# Side-chain swaps in a nanobody against a bacterial Appr-1-p processing domain protein

Target, an Appr-1-p processing domain protein: MTTSQQIGPTRLDLLLGDITTQVVDAIVNAANSRLAGGGGVDGAIHRAGGPAIMEECRRIGHCPTGQAVATTGGLLAVKKVIHTVGPIYSGAPADAALLADCYRNSLALAARLSLRTVAFASISTGVYGYPVDDAAKIAIATVRQSVRANPAAFDEVRFVLFNERVLAAFAAALAG

Starting nanobody, numbered sequentially along its chain: EVQLVESGGGLVQAGGSLRLSCVASGITISTTFMAWYRQPPGNERDWVATIFRGSTGYADSVKGRFTVSRDNAKNTLYLQMNSLEPEDTATYYCWDNSYQIWGQGTLVTVSS

Structure prediction before any mutation:
Amino acid sequence: MTTSQQIGPTRLDLLLGDITTQVVDAIVNAANSRLAGGGGVDGAIHRAGGPAIMEECRRIGHCPTGQAVATTGGLLAVKKVIHTVGPIYSGAPADAALLADCYRNSLALAARLSLRTVAFASISTGVYGYPVDDAAKIAIATVRQSVRANPAAFDEVRFVLFNERVLAAFAAALAG
Amino acid sequence: EVQLVESGGGLVQAGGSLRLSCVASGITISTTFMAWYRQPPGNERDWVATIFRGSTGYADSVKGRFTVSRDNAKNTLYLQMNSLEPEDTATYYCWDNSYQIWGQGTLVTVSS
């Protein structure tokens, strides 16, 4: 199973784990457009990071689907949490473009903020229903493209995946 | 260099209207996620309105009264404020999310 790739000066890694325990410059949260919190990864991040993250989310107020905003890392071992809003899966062609935008815009924001190590959860593959194999292909392709377009920006981009099924999907996308 | 400059603030009576402008330089606003925020005296900065491509969003306190828009040819973001209330008194700031940059602000004072 392929779980890493070197792209110029940037390492792309897959790992099975808990995003809230990562020691990186930024983690990327699967948020809703009202930045209101929820279950899954979003809930885990808010619980582990403490109330400062939600305080900043409330002041930001809104994040359009496909876009990304940054907050404090709170109590997490990160400089920032980047909150991105993935599509609710409908099967429409726009869903793929919006999911790609999440990865692209999160990395663009991280680069702007000089965040050199970034860890992603899998966006839209929980309750938003994006088929895992398709989402993994989009995520890997988009991150490869973004890193190649700006090779000096990142030391490492991780995908931190919560179970073996999602890990296998991302590994298959990385091999292709 | 990237710069945002707000204008159009001033003193207005309750029930009145103002139009704020935010002129951007060094960036192309048609491709960015932009927003208006306001900071009432002695308080923290609060979200007012968001625009990204054809999508807009509004804080509940201003919905129906304020309209965010832009003129891509002039590279300018607008906030049309109608039915102003004394509670709308604040310094209003323009924000570009892609570049993480604020303008200097423009003061709006609504008298009762």

Every structure and binding effect described here is computed rather than measured.

## F52->Q

For F52->Q, the predicted binding verdict is unfavorable against the reference, meaning the best design so far, here the starting nanobody. In CDR2, F52 rests against the target's loop residue P64 and strand residue Q67. Glutamine keeps these contacts and adds a hydrogen bond to Q67, but binder W47 loses touch with target I60. The new bond may not repay the cost of taking an amide out of water. F52 stays.

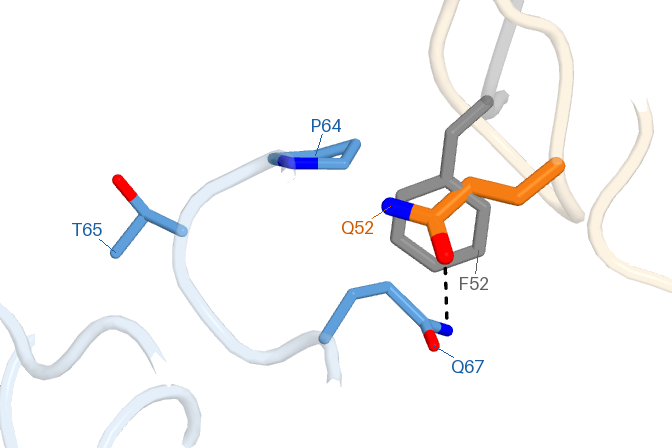
F52->Q near target P64, T65 and Q67, with the old side chain gray, the new one orange and target residues blue. These views use one predicted model apiece and draw its polar contacts as dashes; some don't hold up in repeat predictions, and the text doesn't count them.

## S98->W

The S98->W variant is expected to bind more weakly than the reference. In CDR3, S98 only grazes R112 on a target helix, whereas tryptophan lies against target A108 and R112. Elsewhere, the salt bridge from binder E44 to target R59 disappears, suggesting that the bulky ring shifts the fit. The swap is dropped.

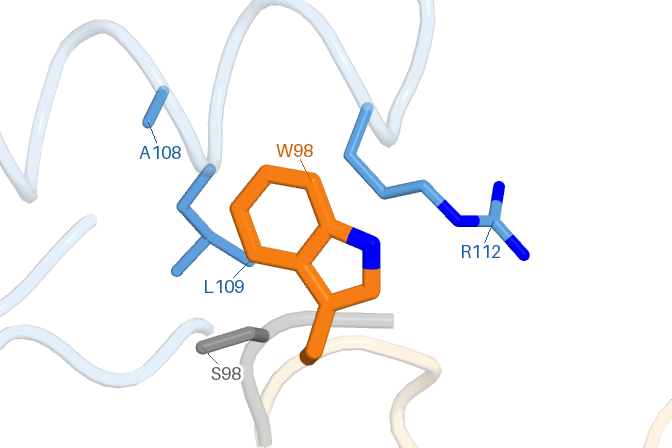
S98->W near target A108, L109 and R112.

## N97->H + Y99->L

The prediction classifies N97->H + Y99->L as strongly affinity-reducing. In the reference CDR3, N97 hydrogen-bonds to the backbone of target A68, and Y99 leans on target R112. The variant cannot be placed reliably on the target, so its contacts are unknown and neither swap can be singled out. Both are discarded.

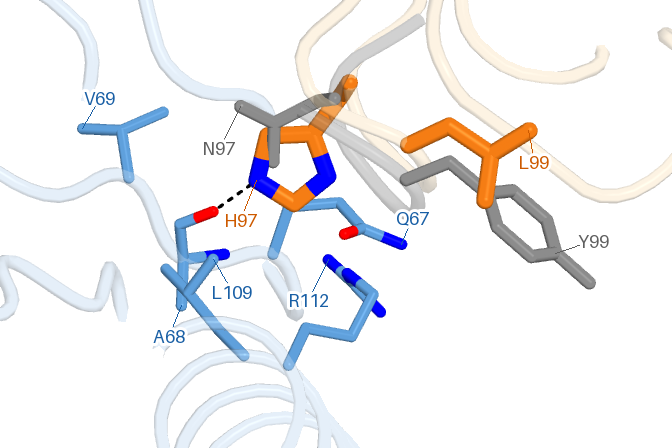
N97->H + Y99->L near target A68, V69 and R112.

## N97->Y + Y99->R

Applied to the reference, N97->Y + Y99->R strongly disfavors predicted binding. Again, no dependable arrangement emerges. Tyrosine may be too large to replace the amide at the backbone of target A68, and arginine would bring a like charge toward target R112. The binder keeps N97 and Y99.

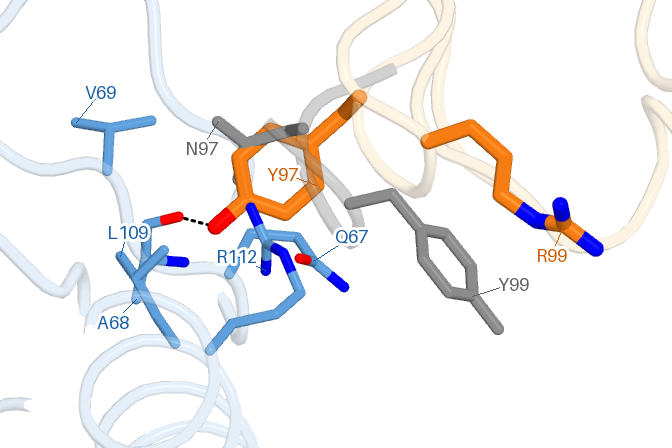
N97->Y + Y99->R near target A68, V69 and R112.

## F33->V + T50->L

For F33->V + T50->L, the computed verdict is highly unfavorable. The CDR1 ring of F33 spans target P64, Q67 and V69, while T50 in CDR2 also meets P64. The variant has no well-defined binding mode. Valine may leave a gap, or leucine may crowd the proline, and neither is kept.

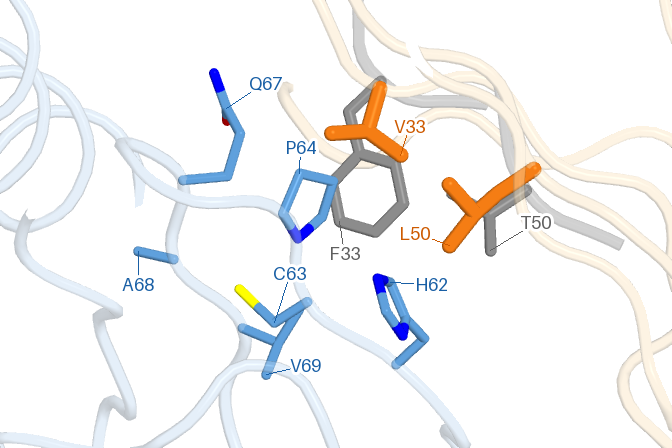
F33->V + T50->L near target H62, P64, Q67 and V69.

## F33->H

The F33->H variant is expected to bind far more weakly than the reference. Histidine preserves a flat ring, yet the modelled complex becomes uncertain. Since this swap stands alone, it suggests that the surface formed by target P64, Q67 and V69 prefers the size and nonpolar face of phenylalanine, which stays.

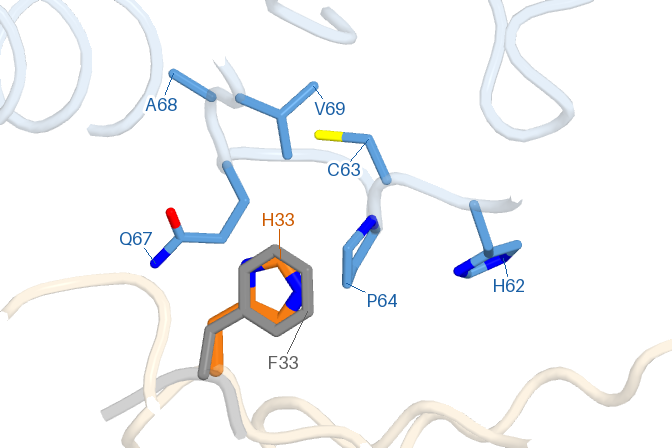
F33->H near target P64, Q67 and V69.

## G57->F

G57->F is classified as affinity-enhancing in the prediction. Glycine at this CDR2 position makes no lasting contact, while phenylalanine reaches H62 in the target loop. The gain plausibly comes from covering more of the histidine with a broad nonpolar side chain. This variant becomes the reference.

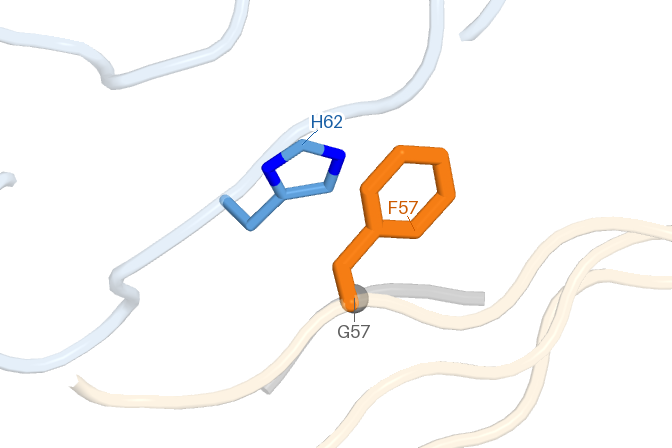
G57->F near target H62.

## R53->E

Applied to the new reference, R53->E strongly disfavors modelled binding. Binder R53, in CDR2, only brushes target D101, yet the variant finds no reliable placement. So light a contact hardly explains the loss, although charges act at a distance and glutamate could turn attraction to the aspartate into repulsion. R53 is retained.

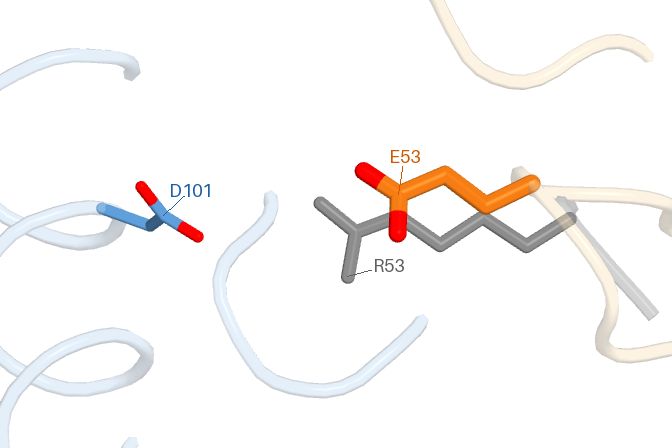
R53->E near target D101.

## F52->T + Y99->H

Looking at F52->T + Y99->H, the predicted verdict is favorable. The smaller T52 keeps target P64 but gives up Q67. H99 stays against target R112 and adds a hydrogen bond to it. Binder Q100 gains contact with target L113, while binder E44 loses its salt bridge to target R59 and binder T50 parts from target H62. A closer fit at the helix may outweigh these losses, but the credit cannot be divided. Both swaps enter the reference.

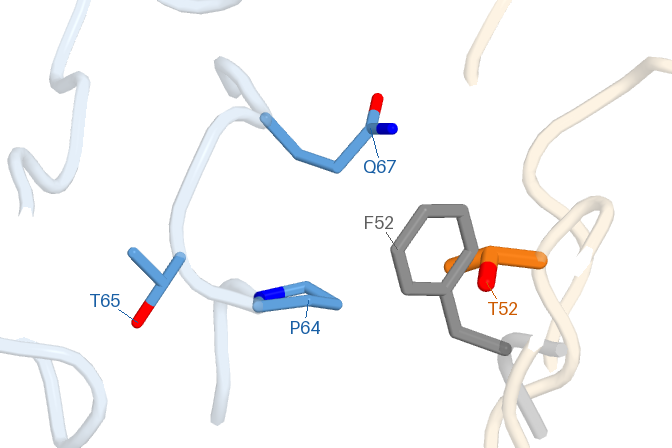
F52->T near target P64, T65 and Q67.

## F33->W + S98->D

The F33->W + S98->D variant is expected to bind much more weakly than the reference. W33 still covers target P64, Q67 and V69, and D98 forms a backbone hydrogen bond with target R112. Binder W47 now reaches target R34, and binder T50 touches and hydrogen-bonds to target H62. However, the binder's H99 and Q100 lose their packing against target R112 and L113, respectively. The nanobody may be tilting away from that helix despite its new contacts. Neither swap is kept.

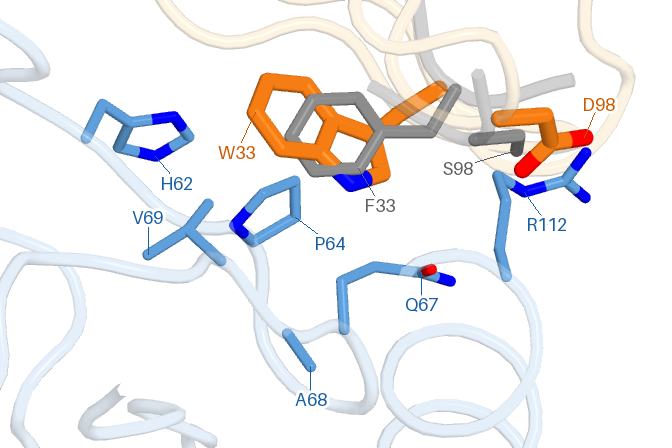
F33->W + S98->D near target P64, Q67, V69 and R112.

## F33->N + S98->Y

The computed classification of F33->N + S98->Y is strongly affinity-reducing. No trustworthy complex is obtained. A small polar amide is probably a poor substitute for the phenyl ring over target P64 and V69, though the added bulk of tyrosine near target R112 may also contribute. The reference stands.

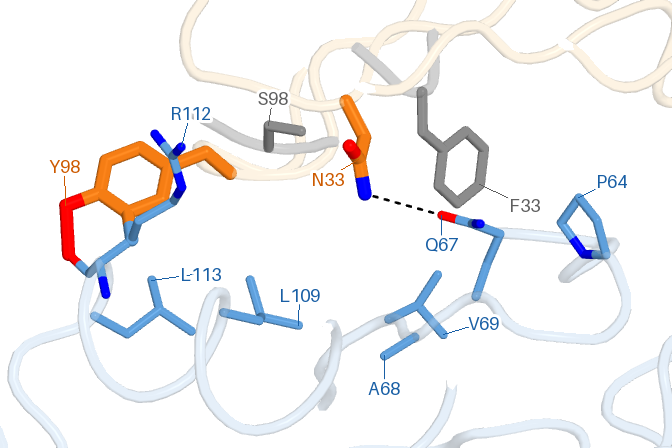
F33->N + S98->Y near target P64, V69, L109 and R112.

## T52->F + F57->G

Applied to the reference, T52->F + F57->G is predicted to disfavor binding. With the starting CDR2 restored, F52 regains target Q67, and the binder's W47 and T50 pick up target I60 and H62, respectively. Glycine, however, gives up the hold that F57 has on target H62 and P64. That loss probably dominates, given the earlier result for G57->F alone. T52 and F57 remain.

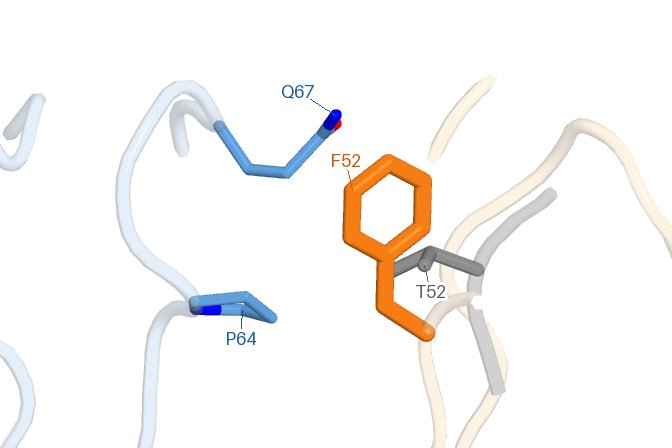
T52->F near target P64 and Q67.

## F57->Y + H99->W

For F57->Y + H99->W, the modelled binding verdict is favorable. Y57 covers target H62 and P64 as phenylalanine does. W99 lies against target R112 without the hydrogen bond that histidine makes, so that bond appears dispensable. A broad indole ring suits the flat, charged end of arginine, which may explain the gain, though neither swap is tested alone. Both are carried forward.

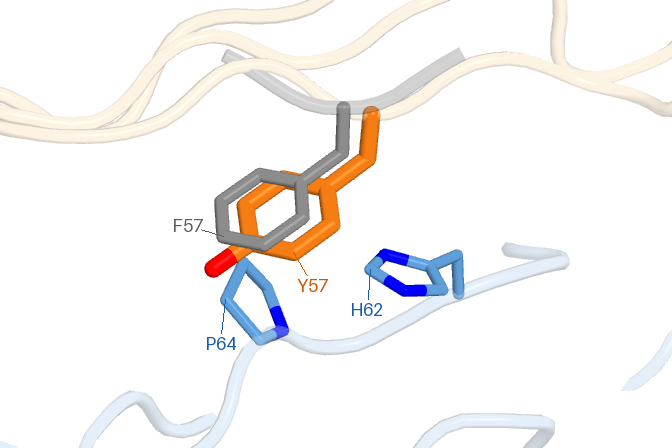
F57->Y near target H62 and P64.

## F33->L + Q100->W

The F33->L + Q100->W variant is expected to show far weaker binding than the reference. Its position on the target is unresolved. Leucine is nonpolar but lacks the flat face that F33 presents to target P64, Q67 and V69. In CDR3, tryptophan may be too bulky for the place Q100 occupies beside target L109 and L113. Both swaps are dropped.

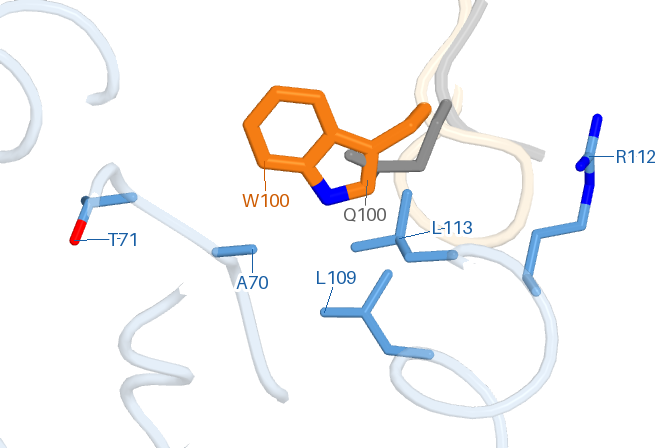
Q100->W near target L109, R112 and L113.

## Y57->I + S98->L

The prediction classes Y57->I + S98->L as roughly affinity-neutral. Isoleucine maintains contact with target H62 and P64, and leucine reaches target A108 and R112, where serine makes only glancing contact with the latter. Position 57 may accept a nonpolar side chain without a ring, or the swaps may offset each other. The reference keeps Y57 and S98.

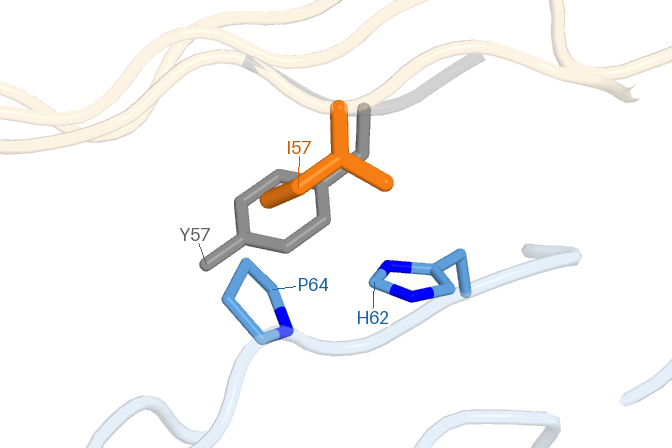
Y57->I near target H62 and P64.

## Y57->R

Applied to the reference, Y57->R strongly disfavors computed binding. Arginine still meets target H62 but no longer touches P64. A flexible, charged side chain seems poorly matched to a patch that accommodates phenylalanine, tyrosine and isoleucine. The swap is not adopted.

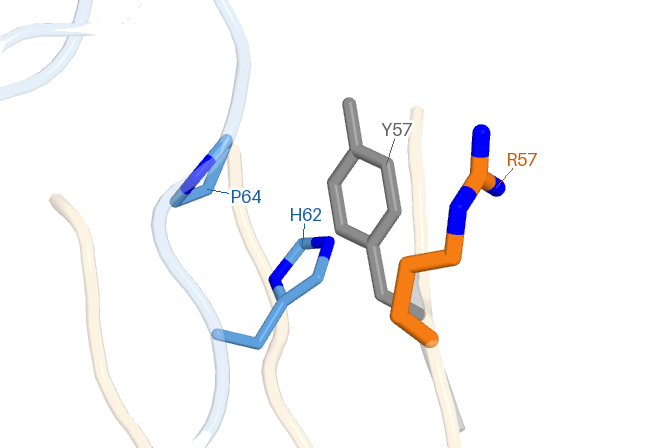
Y57->R near target H62 and P64.

## T52->V + Y57->F

Looking at T52->V + Y57->F, the predicted verdict is favorable. Valine resembles threonine in shape, with a methyl in place of the hydroxyl, and touches target Q67 as well as P64. F57 keeps target H62 and P64, and binder Q100 gains contact with target R112. Each swap removes a hydroxyl, which may make this surface easier to bury, but their contributions are not separated. Both join the reference.

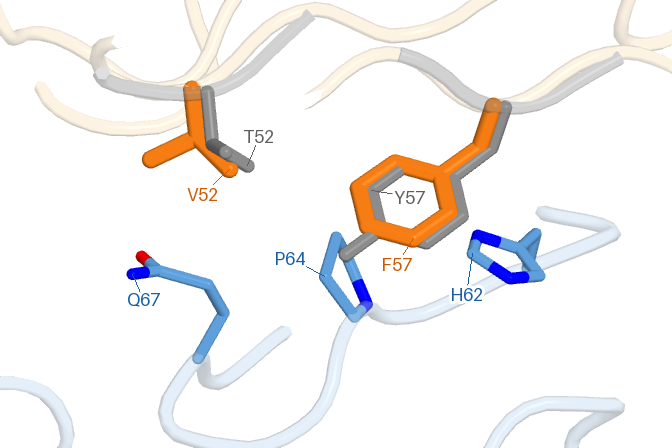
T52->V + Y57->F near target H62, P64 and Q67.

## T50->E + S98->R

The T50->E + S98->R variant is expected to bind far more weakly than the reference. Without a credible model of the complex, the cause can only be inferred. Glutamate would put a charge where T50 meets the nonpolar ring of target P64, and arginine could be repelled by target R112. Neither swap is kept.

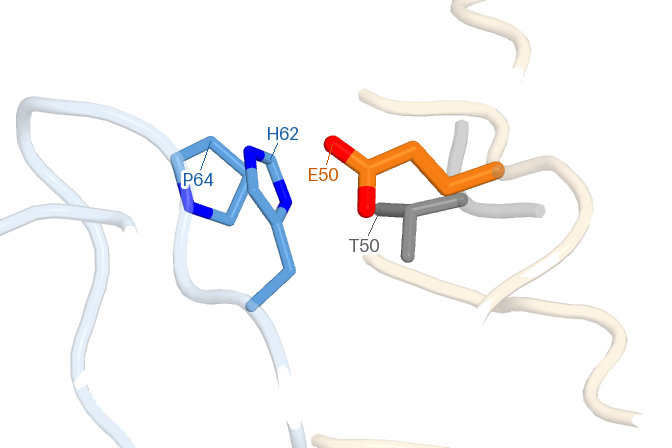
T50->E near target H62 and P64.

## F52->V + G57->F + Y99->W

The best design overall differs from the start by F52->V + G57->F + Y99->W, and its predicted binding is far better.

Its sequence: EVQLVESGGGLVQAGGSLRLSCVASGITISTTFMAWYRQPPGNERDWVATIVRGSTFYADSVKGRFTVSRDNAKNTLYLQMNSLEPEDTATYYCWDNSWQIWGQGTLVTVSS

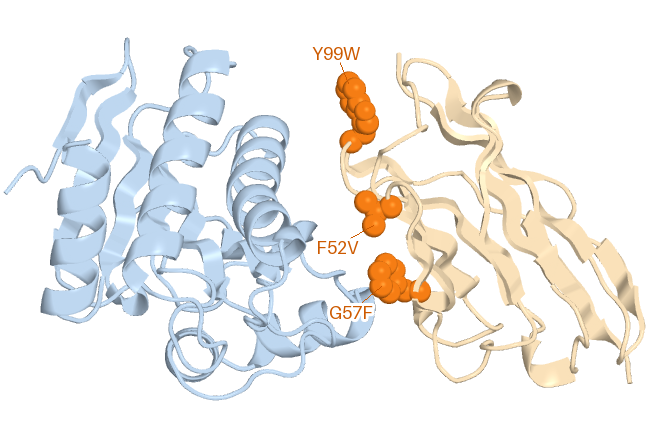
The whole final complex, with the target pale blue, the binder pale orange and the side chains changed from the start as orange spheres.

## What this target wants from a binder

The predictions favor largely nonpolar cover over the target's loop and strand from H62 to V69. Binder F33 appears central, spanning target P64, Q67 and V69, and every variant that replaces it fares far worse. Binder position 57 benefits from a sizable hydrophobic side chain against target H62 and P64, and replacing its glycine with phenylalanine is the only gain traced to a single swap. Compact, uncharged V52 and T50 complete this part of the binder.

At the target helix, the favored design sets an aromatic ring, W99, against target R112, with binder Q100 beside target L109, R112 and L113. Binder N97 holds the backbone of target A68. These CDR3 preferences are less certain because each position changes only in paired swaps. The framework contributes too, though it is never varied: Y37 hydrogen-bonds to the backbone of target I60, E44 pairs with target R59, and W47 rests on target G61 and H62.

The predictions argue against replacing binder F33, reversing the charge of R53, or placing arginine at 57 or glutamine at 52. They also give no reason to change S98, since no variant that does so improves on its reference. Extra contacts and hydrogen bonds are an unreliable guide here, as several variants gain them while losing contacts elsewhere and falling in predicted affinity.